User: A lone histidine sits in a loop at one edge of this site, on a protein-tyrosine-phosphatase from Breoghania. I have a 72-residue helical minibinder designed against it.

Target sequence: MCNVLFVCPDNAVLGPMAEACLNRAACGEMRAFSAAVHPAGRLHPRVERLLRGRGHATDALQPKSWEIFALPHAPAPDLLIGLGLRLPFVEPEWNGHPQRRHWHLTALDGDPAAGDIPALYQAIKTAVSDFLLDENGPPMRRAG

Starting binder: SLEEIMEELKEMIREEFKKAEEEGDEEARQAVLALYVLVEYAERIKDPEEKRKKIELVQELFEEYLEERKKQ

Modelled complex:
């Protein structure tokens, strides 16, 4: 099981969409989570509405501090993916040794919340698809 | 059944999330979200014995959370 943690500016827009898309597309070999350094107070209402309209569960998509993934017993990240930011130089003390990636989203121009949410969703969905098909995709594959 | 226990636990955690949200208590909100992440991760455990042990751990952590809230 590969644990993927998307790290984004506020976990109200980009991270929730990436988490939802990857969890739908992955075949049980991966579990996606999302978090922020400075989480917003709530999931963006337009994002929540879009995700529910596309059949995603939204109960678990509330903005989270990335610190919770460094707590004892937490799912330890195997891969950190920066969305809409560069990963901070100072990170929590992870329980494992994650690899680090950064995704550049072609639809992202400035503040994600002020942008075209459906276009960002589609860009994220494409990035997830490319990630799953890429030979340099997930850092681990379990021998089955 | 374990499934009934997990669903009841998730509902109780959701109720605590709403309380923390209404109170504007960010520290509590994050603690509750951490518990919710653990429960959902435990649901994916295939081995019944491991799953049961993990759910029992989440119950213990949730009870500790509730005791801390009573002190306030």
């Amino acid at each position: 099981m590969c644990n993927v943690l998307f790290v984004c500016p506020d976990n109200a827009v980009l991270g929730p969409m990436a988490e939802a898309c990857l969890n739908r597309a992955a075949c049980g070999e991966m579990r996606a989570f999302s978090a922020a350094v400075h989480p917003a107070g709530r999931l963006h209402p337009r994002v929540e509405r879009l995700l529910r309209g596309r059949g995603h569960a939204t109960d678990a998509l509330q903005p989270k501090s990335w610190e919770i993934f460094a707590l004892p017993h937490a799912p330890a990240p195997d891969l950190l993916i920066g969305l809409g930011l560069r990963l901070p130089f100072v990170e929590p003390e992870w329980n494992g040794h994650p690899q680090r990636r950064h995704w550049h989203l072609t639809a992202l121009d400035g503040d994600p919340a002020a942008g075209d949410i459906p276009a960002l969703y589609q860009a994220i969905k494409t990035a997830v698809s490319d990630f799953l098909l890429d030979e340099n995709g997930p850092p681990m594959r379990r021998a089955g | 059944s374990l499934e009934e226990i997990m669903e009841e636990l998730k509902e109780m955690i959701r109720e605590e999330f709403k309380k923390a949200e209404e109170e504007g208590d960010e520290e509590a909100r994050q603690a509750v979200l951490a518990l919710y992440v653990l429960v959902e991760y435990a649901e994916r455990i295939k081995d019944p014995e491991e799953k049961r042990k993990k759910i029992e751990l989440v119950q213990e952590l949730f009870e500790e959370y509730l005791e801390e809230r009573k002190k306030q």

How do they meet?

Model: All structures and binding effects here are computational predictions, with no experimental measurement behind them. The binder's second helix makes most of the contacts, running across the target's Asp59–Ser65 loop, helical Ile68 and Phe69, and strand residues Arg31 and Phe33. The first helix reaches target Asp59 and Gln62, and the third meets that histidine, His73. Each trial makes substitutions in the baseline, meaning the best binder so far.

User: Is predicted binding better after Gln30→Glu, Val37→Ile and Lys54→Ile, or not?

Model: Not. It's far worse. In the second helix, Glu30 keeps glutamine's hydrogen bond to the backbone of target Ser65 but loses the one to Pro63, plausibly because a carboxylate cannot donate. Ile37 gives up target Pro75, and Ile54, in the third helix, loses a faint touch on target His73. The blame can't be divided among them.

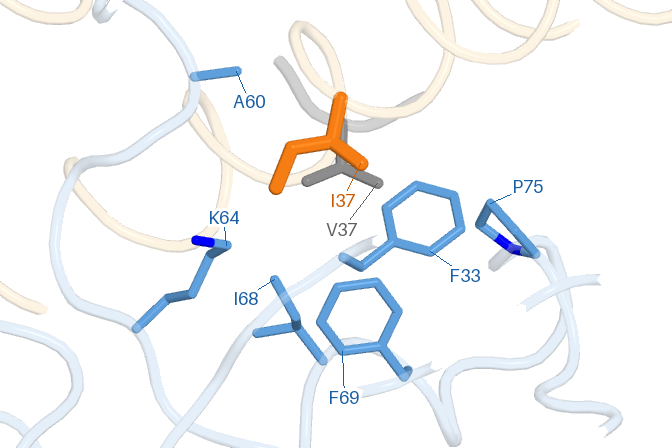
Val37→Ile, with the old side chain gray, the new one orange, and target residues including Phe33, Lys64, Phe69 and Pro75 blue. Throughout, dashed lines are the polar contacts of just the one model drawn; a bond that most other predictions lack is treated as absent in the text.

User: Is the Phe17→Arg variant predicted to bind the target worse?

Model: No, about equally, so the baseline stays. Ring and arginine both rest against target Gln62 from the first helix, suggesting that this contact doesn't require an aromatic group.

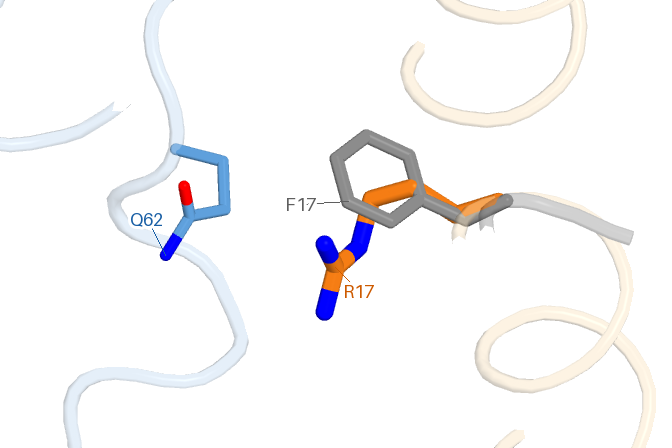
Phe17→Arg beside target Gln62.

User: Do Arg29→Leu, Tyr36→Thr and Val37→Arg reduce predicted binding?

Model: Yes, greatly, and the variant has no reliable placement on the target. Leucine cannot make Arg29's hydrogen bonds to the backbone of target Ala40 and Pro63, and threonine is much shorter than the tyrosine lying on target Ala60. Arg37 would bring positive charge among the target's Phe33, Phe69 and Lys64. Any of these could contribute.

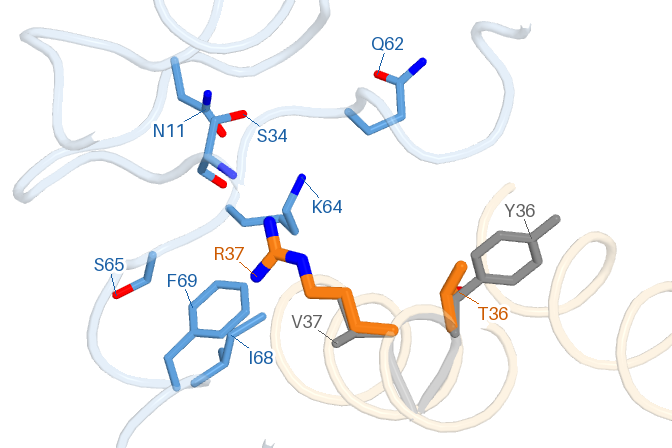
Val37→Arg and Tyr36→Thr, overlaid on the earlier pose, with target Gln62, Lys64, Ile68 and Phe69.

User: Is the variant with Leu38→Phe, Glu40→Gln and Tyr41→His expected to retain less affinity than the baseline?

Model: No, it's predicted to hold more, and it becomes the baseline. All three lie in the second helix. Leu38 only grazes the target's histidine loop, whereas Phe38 lies against Leu71, His73 and Ala74 there. Gln40 trades a salt bridge with target Arg31 for contact with Phe33. His41 leaves that strand and sits on target Ala74 and Pro75. Fuller coverage of the loop may explain the gain, though no single substitution can claim it.

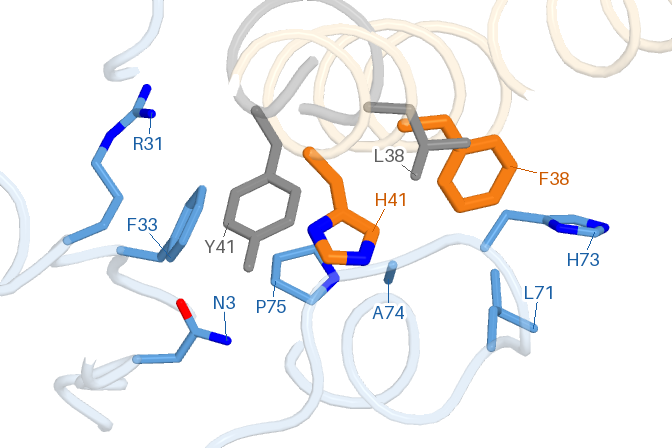
Tyr41→His and Leu38→Phe with target Arg31, Phe33, Leu71, His73, Ala74 and Pro75.

User: Is computed binding better after Arg14→Lys, Val37→Trp and Leu57→Glu, or not?

Model: Not. It's much worse, with no trustworthy bound structure. In the baseline, Arg14 pairs with target Asp59, Leu57 leans on target His73, and Val37 nestles among target Lys64, Ile68, Phe69 and Pro75. Tryptophan may be too big for that space, but the shorter cation at 14 and the new acid at 57 are also suspects.

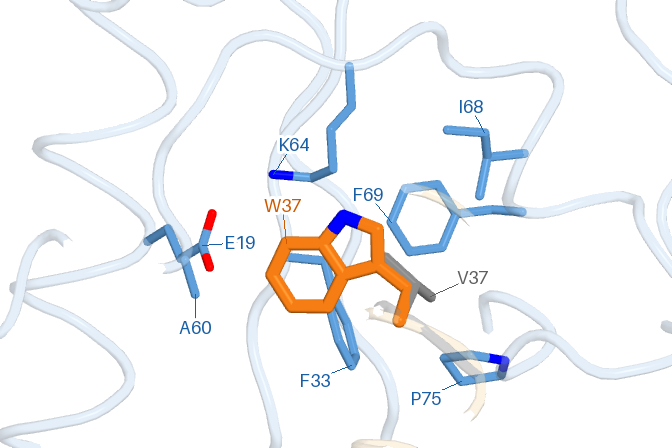
Val37→Trp, overlaid on the earlier pose, among target Lys64, Ile68, Phe69 and Pro75.

User: With Tyr36→Thr alone, is the design expected to bind worse?

Model: No, about equally, and the baseline keeps tyrosine. Here Tyr36 hydrogen-bonds to target Asp59 and covers Ala60, while threonine only brushes Ala60. Those contacts seem dispensable, which hints that the earlier collapse involving Thr36 owes more to its companions.

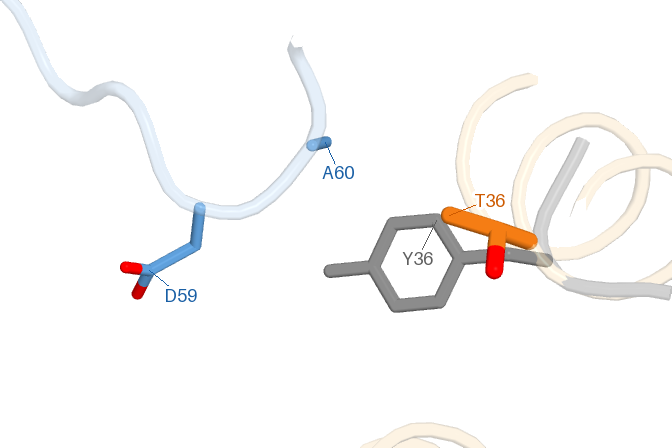
Tyr36→Thr near target Asp59 and Ala60.

User: Does Phe17→Arg reduce predicted binding on the present baseline?

Model: No, it increases it, and Arg17 is carried forward. Both side chains lie against target Gln62, so the contacts don't explain the gain. A positive charge near target Asp59 might help, but no salt bridge from position 17 appears, and the same substitution is neutral in the starting design.

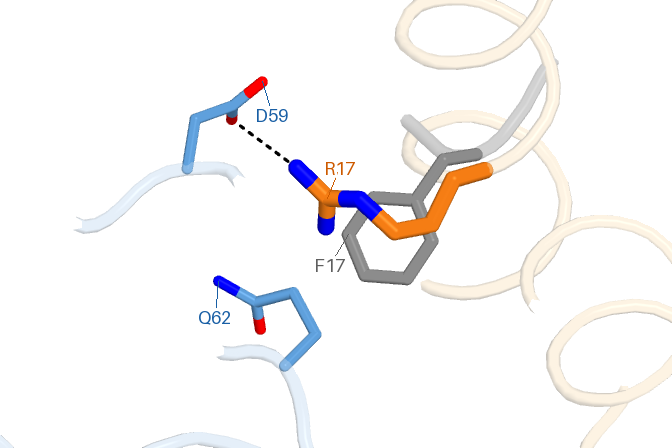
Phe17→Arg with target Asp59 and Gln62.

User: Does the Glu43→Arg variant retain less predicted affinity than the baseline?

Model: Yes, it retains less. Glu43, in the second helix, forms a salt bridge with target Arg31, while Arg43 finds no lasting partner. The reversal puts like charges near each other, beside the binder's already positive Arg44, which probably accounts for the decline.

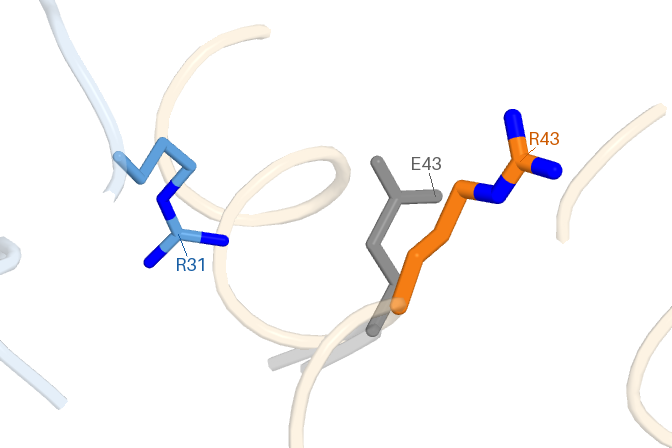
Glu43→Arg near target Arg31.

User: Is modelled binding better after Arg17→Phe, Arg29→Ile and Lys54→Gln, or not?

Model: Not. It's far worse. Phe17 still meets target Gln62, and Gln54 gains a hydrogen bond to the backbone of target His73. Ile29, however, loses arginine's hold on target Ala40, Gly41 and Pro63, since a hydrocarbon side chain offers backbone carbonyls nothing to bond with. That is a likely cost, mixed here with undoing Arg17.

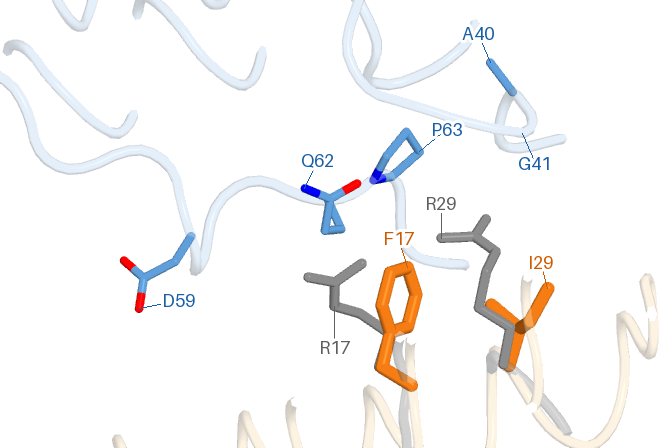
Arg29→Ile and Arg17→Phe with target Ala40, Gly41, Gln62 and Pro63.

User: Is the Arg17→Lys variant going to bind worse in the predictions?

Model: Yes, worse. Lysine keeps both the charge and the contact with target Gln62, so positive charge alone isn't enough. Arginine's longer reach or flat guanidinium group may matter, but the contacts don't distinguish the two.

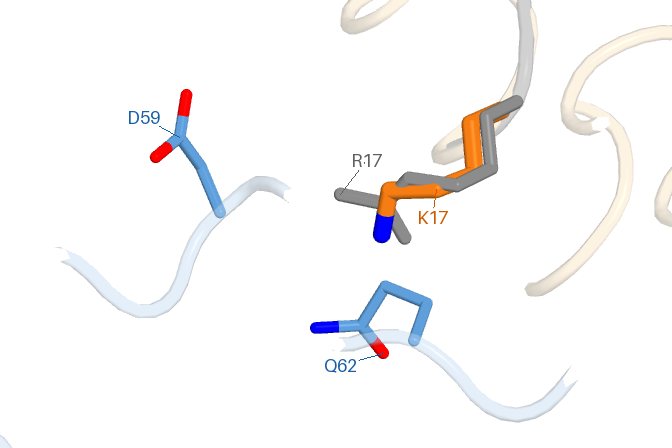
Arg17→Lys with target Asp59 and Gln62.

User: Does Arg29→Glu reduce computed binding?

Model: Yes, it reduces it sharply. Arg29 links two target loops by hydrogen-bonding to the backbone at Ala40 and Pro63. Glutamate is shorter, cannot donate to carbonyl oxygens, and merely skims target Gly41. Because this substitution comes alone, it shows directly how much the prediction depends on position 29.

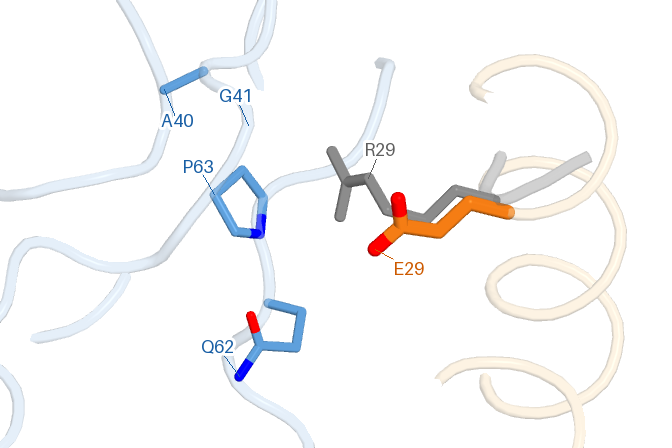
Arg29→Glu with target Ala40, Gly41, Gln62 and Pro63.

User: Does the variant with Pro48→Leu, Lys54→Gln and Leu66→Lys retain less predicted affinity?

Model: No, it retains about the same, and the baseline stands. All three are in the third helix, where positions 48 and 66 have no stable target contact before or after. Gln54 again bonds to the backbone of target His73, which lysine hardly reaches. An added hydrogen bond need not bring a net gain.

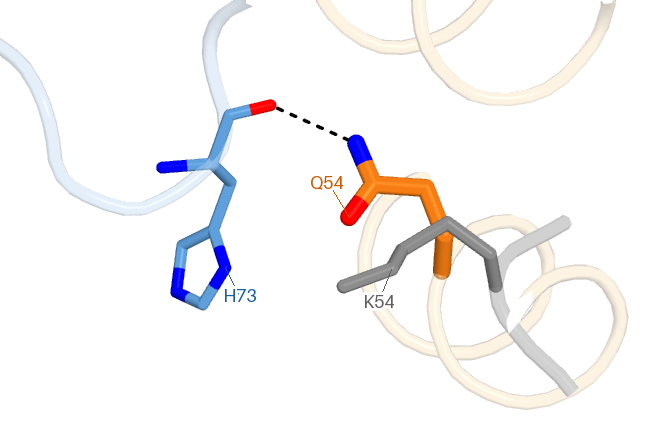
Lys54→Gln beside target His73.

User: Is predicted binding better after Arg14→Lys, Leu33→Phe and Gln40→Asn, or not?

Model: Not. It's far worse, and how this variant would sit is uncertain. Binder Leu33 fits against target Gln62 and Lys64, where a rigid ring could crowd the loop. Lys14 and Asn40 shorten the side chains that reach target Asp59 and Phe33, respectively. Their effects can't be separated.

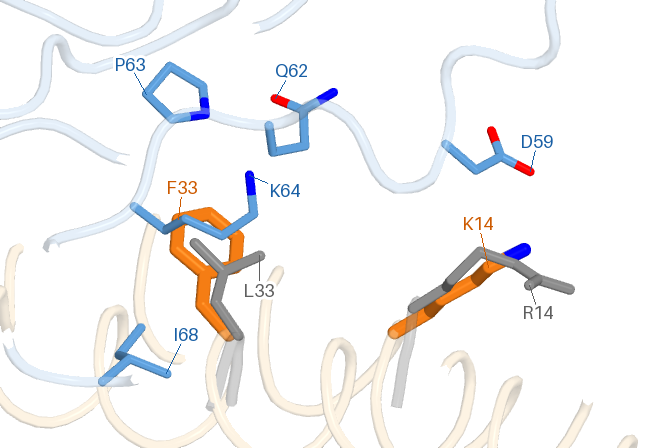
Leu33→Phe and Arg14→Lys with target Asp59, Gln62 and Lys64.

User: Is the variant with Arg14→Ile, Phe38→Tyr and His41→Met expected to bind worse?

Model: Yes, worse. Ile14 still touches target Asp59 but has no charge for a salt bridge. The more polar Tyr38 loses target Leu71, and Met41 keeps target Pro75 but not Ala74. The missing ion pair and thinner coverage of the histidine loop are both plausible causes.

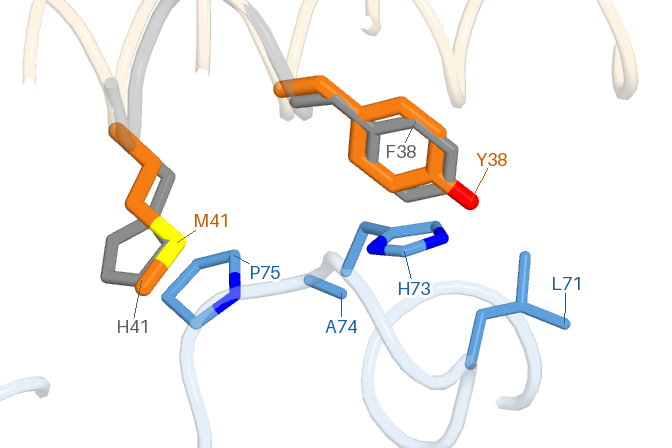
Phe38→Tyr and His41→Met with target Leu71, His73, Ala74 and Pro75.

User: Do Gln30→Trp, Tyr36→Leu and Arg44→Met reduce modelled binding?

Model: Yes, they reduce it. Trp30 spreads over target Ser65, Glu67, Ile68 and Leu71 but forfeits glutamine's backbone hydrogen bonds. Leu36 leaves target Ala60. Met44 touches target Arg31 without a like charge, yet loses arginine's contact with target Met1 and its bond to the Gly28 backbone. The added nonpolar surface apparently doesn't repay these losses.

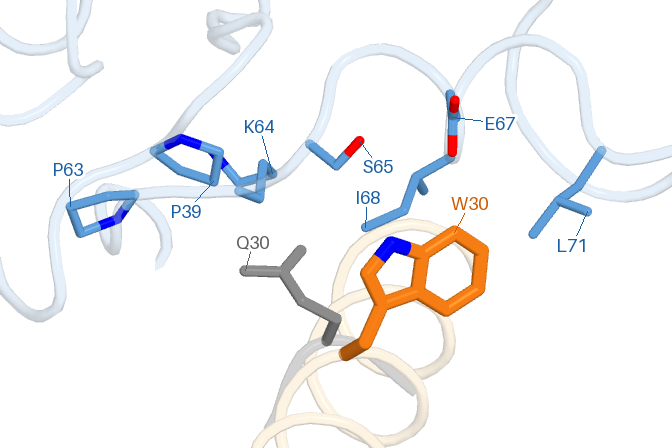
Gln30→Trp with target Pro63, Ser65, Glu67, Ile68 and Leu71.

User: With His41→Glu, Glu43→Asn and Leu61→Trp, does the design retain less predicted affinity?

Model: Yes, it retains less. Glu41 forms a salt bridge with target Arg31 and leaves Ala74, while Asn43 loses its own bridge, so the ion pair simply moves. Trp61, in the third helix, makes fuller contact with target His73. Meanwhile binder Val37 loses target Ile68 and binder Gln40 loses target Phe33, which may offset the gains.

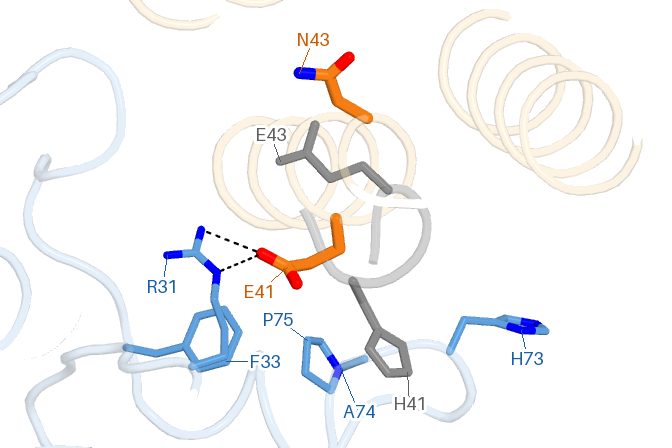
His41→Glu and Glu43→Asn with target Arg31, Phe33, Ala74 and Pro75.

User: Is computed binding better after Arg17→Pro, Arg29→Gln and Leu61→Ile, or not?

Model: Not. It's much worse. Gln29 bonds to the backbone of target Gly41 but misses Ala40 and Pro63, so a shorter donor seems a poor replacement. Pro17 still touches target Gln62, though proline can distort a helix, and Ile61 loses a marginal contact with target His73.

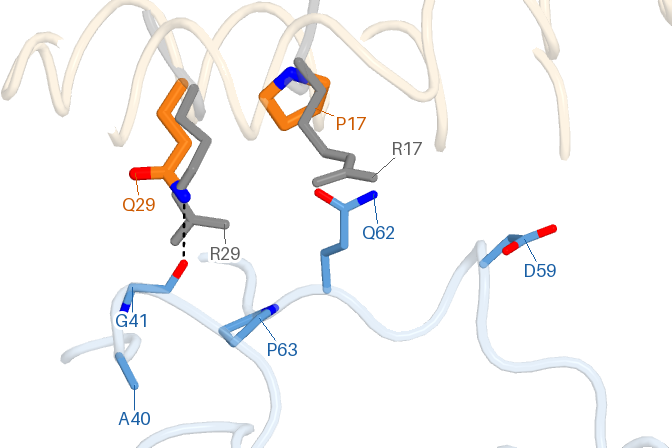
Arg29→Gln and Arg17→Pro with target Ala40, Gly41, Gln62 and Pro63.

User: Is the variant with Arg29→Asn, Ala34→Gly and Arg44→Asn predicted to bind worse?

Model: Yes, worse. Asn29 loses the backbone bonds and only grazes target Gly41, while Gly34 lacks the methyl group that rests on target Ile68. Asn44 gives up target Gly28 but hydrogen-bonds to Arg31 instead of repelling it. That might explain why the drop is smaller than with other replacements of Arg29, but nothing isolates it.

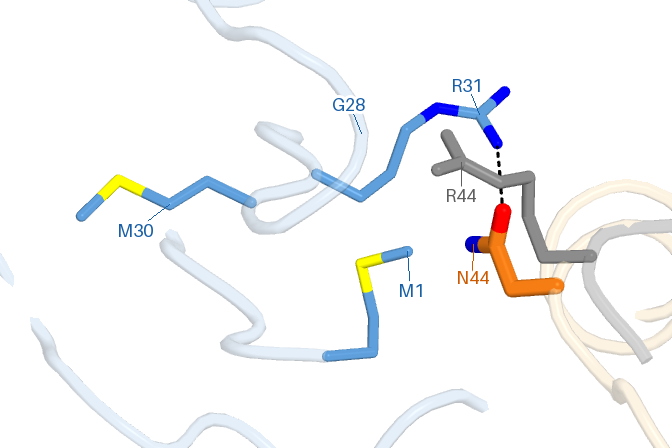
Arg44→Asn with target Met1, Gly28, Met30 and Arg31.

User: Do Arg17→Tyr, Val37→Tyr and Arg44→Thr reduce predicted binding?

Model: Yes, greatly. Tyr17 adds a hydrogen bond to target Gln62, and Tyr37 reaches target Phe33 and the Ala60 backbone while losing Pro75. Thr44 abandons target Met1 and Gly28. Binder Gln30 also loses its bond to target Pro63, and binder Leu33 slips off target Gln62, so the bulkier Tyr37 may be displacing its neighbors.

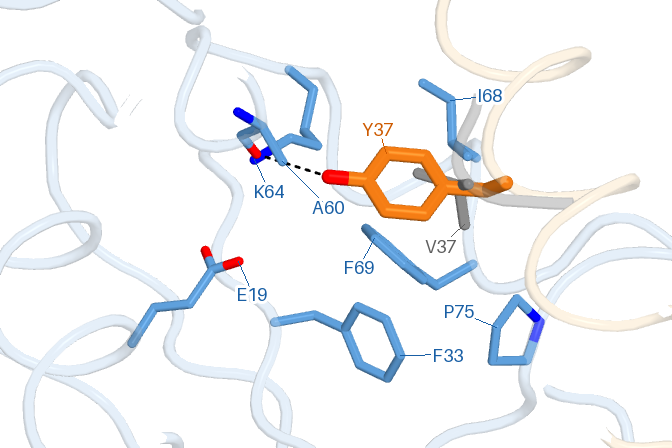
Val37→Tyr among target Phe33, Ala60, Lys64, Ile68, Phe69 and Pro75.

User: Which design is best overall, and what does this target want?

Model: The best carries Phe17→Arg, Leu38→Phe, Glu40→Gln and Tyr41→His. It is predicted to bind far better than the start, with a confidently modelled interface.

Final binder: SLEEIMEELKEMIREERKKAEEEGDEEARQAVLALYVFVQHAERIKDPEEKRKKIELVQELFEEYLEERKKQ

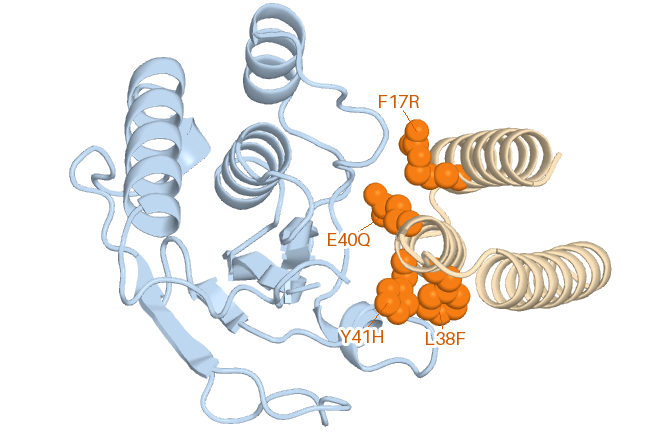
The whole final complex, with the target pale blue, the binder pale orange and side chains that differ from the start as orange spheres.

Single substitutions give the clearest guidance. The predictions favor binder Arg29, a long donor reaching the backbone of target Ala40 and Pro63, and Glu43, an acid facing target Arg31. They also favor Arg17 beside target Gln62, though its advantage appears only with the revised second helix.

Grouped substitutions give less certain guidance. They favor compact nonpolar residues at binder positions 33, 34 and 37, against the target's Gln62–Phe69 stretch, with Gln30 bonding to its backbone and Arg14 pairing with target Asp59. Binder Phe38, Gln40 and His41 are favored as a set, covering the target's histidine loop and Phe33. Position 36 tolerates threonine, and positions 48, 54 and 66 accept the combination tried there.

The predictions argue against replacing Arg29, making position 43 positive, or enlarging Val37, since every variant with a larger residue there fares far worse. They also warn against trading the existing backbone hydrogen bonds for extra bulk.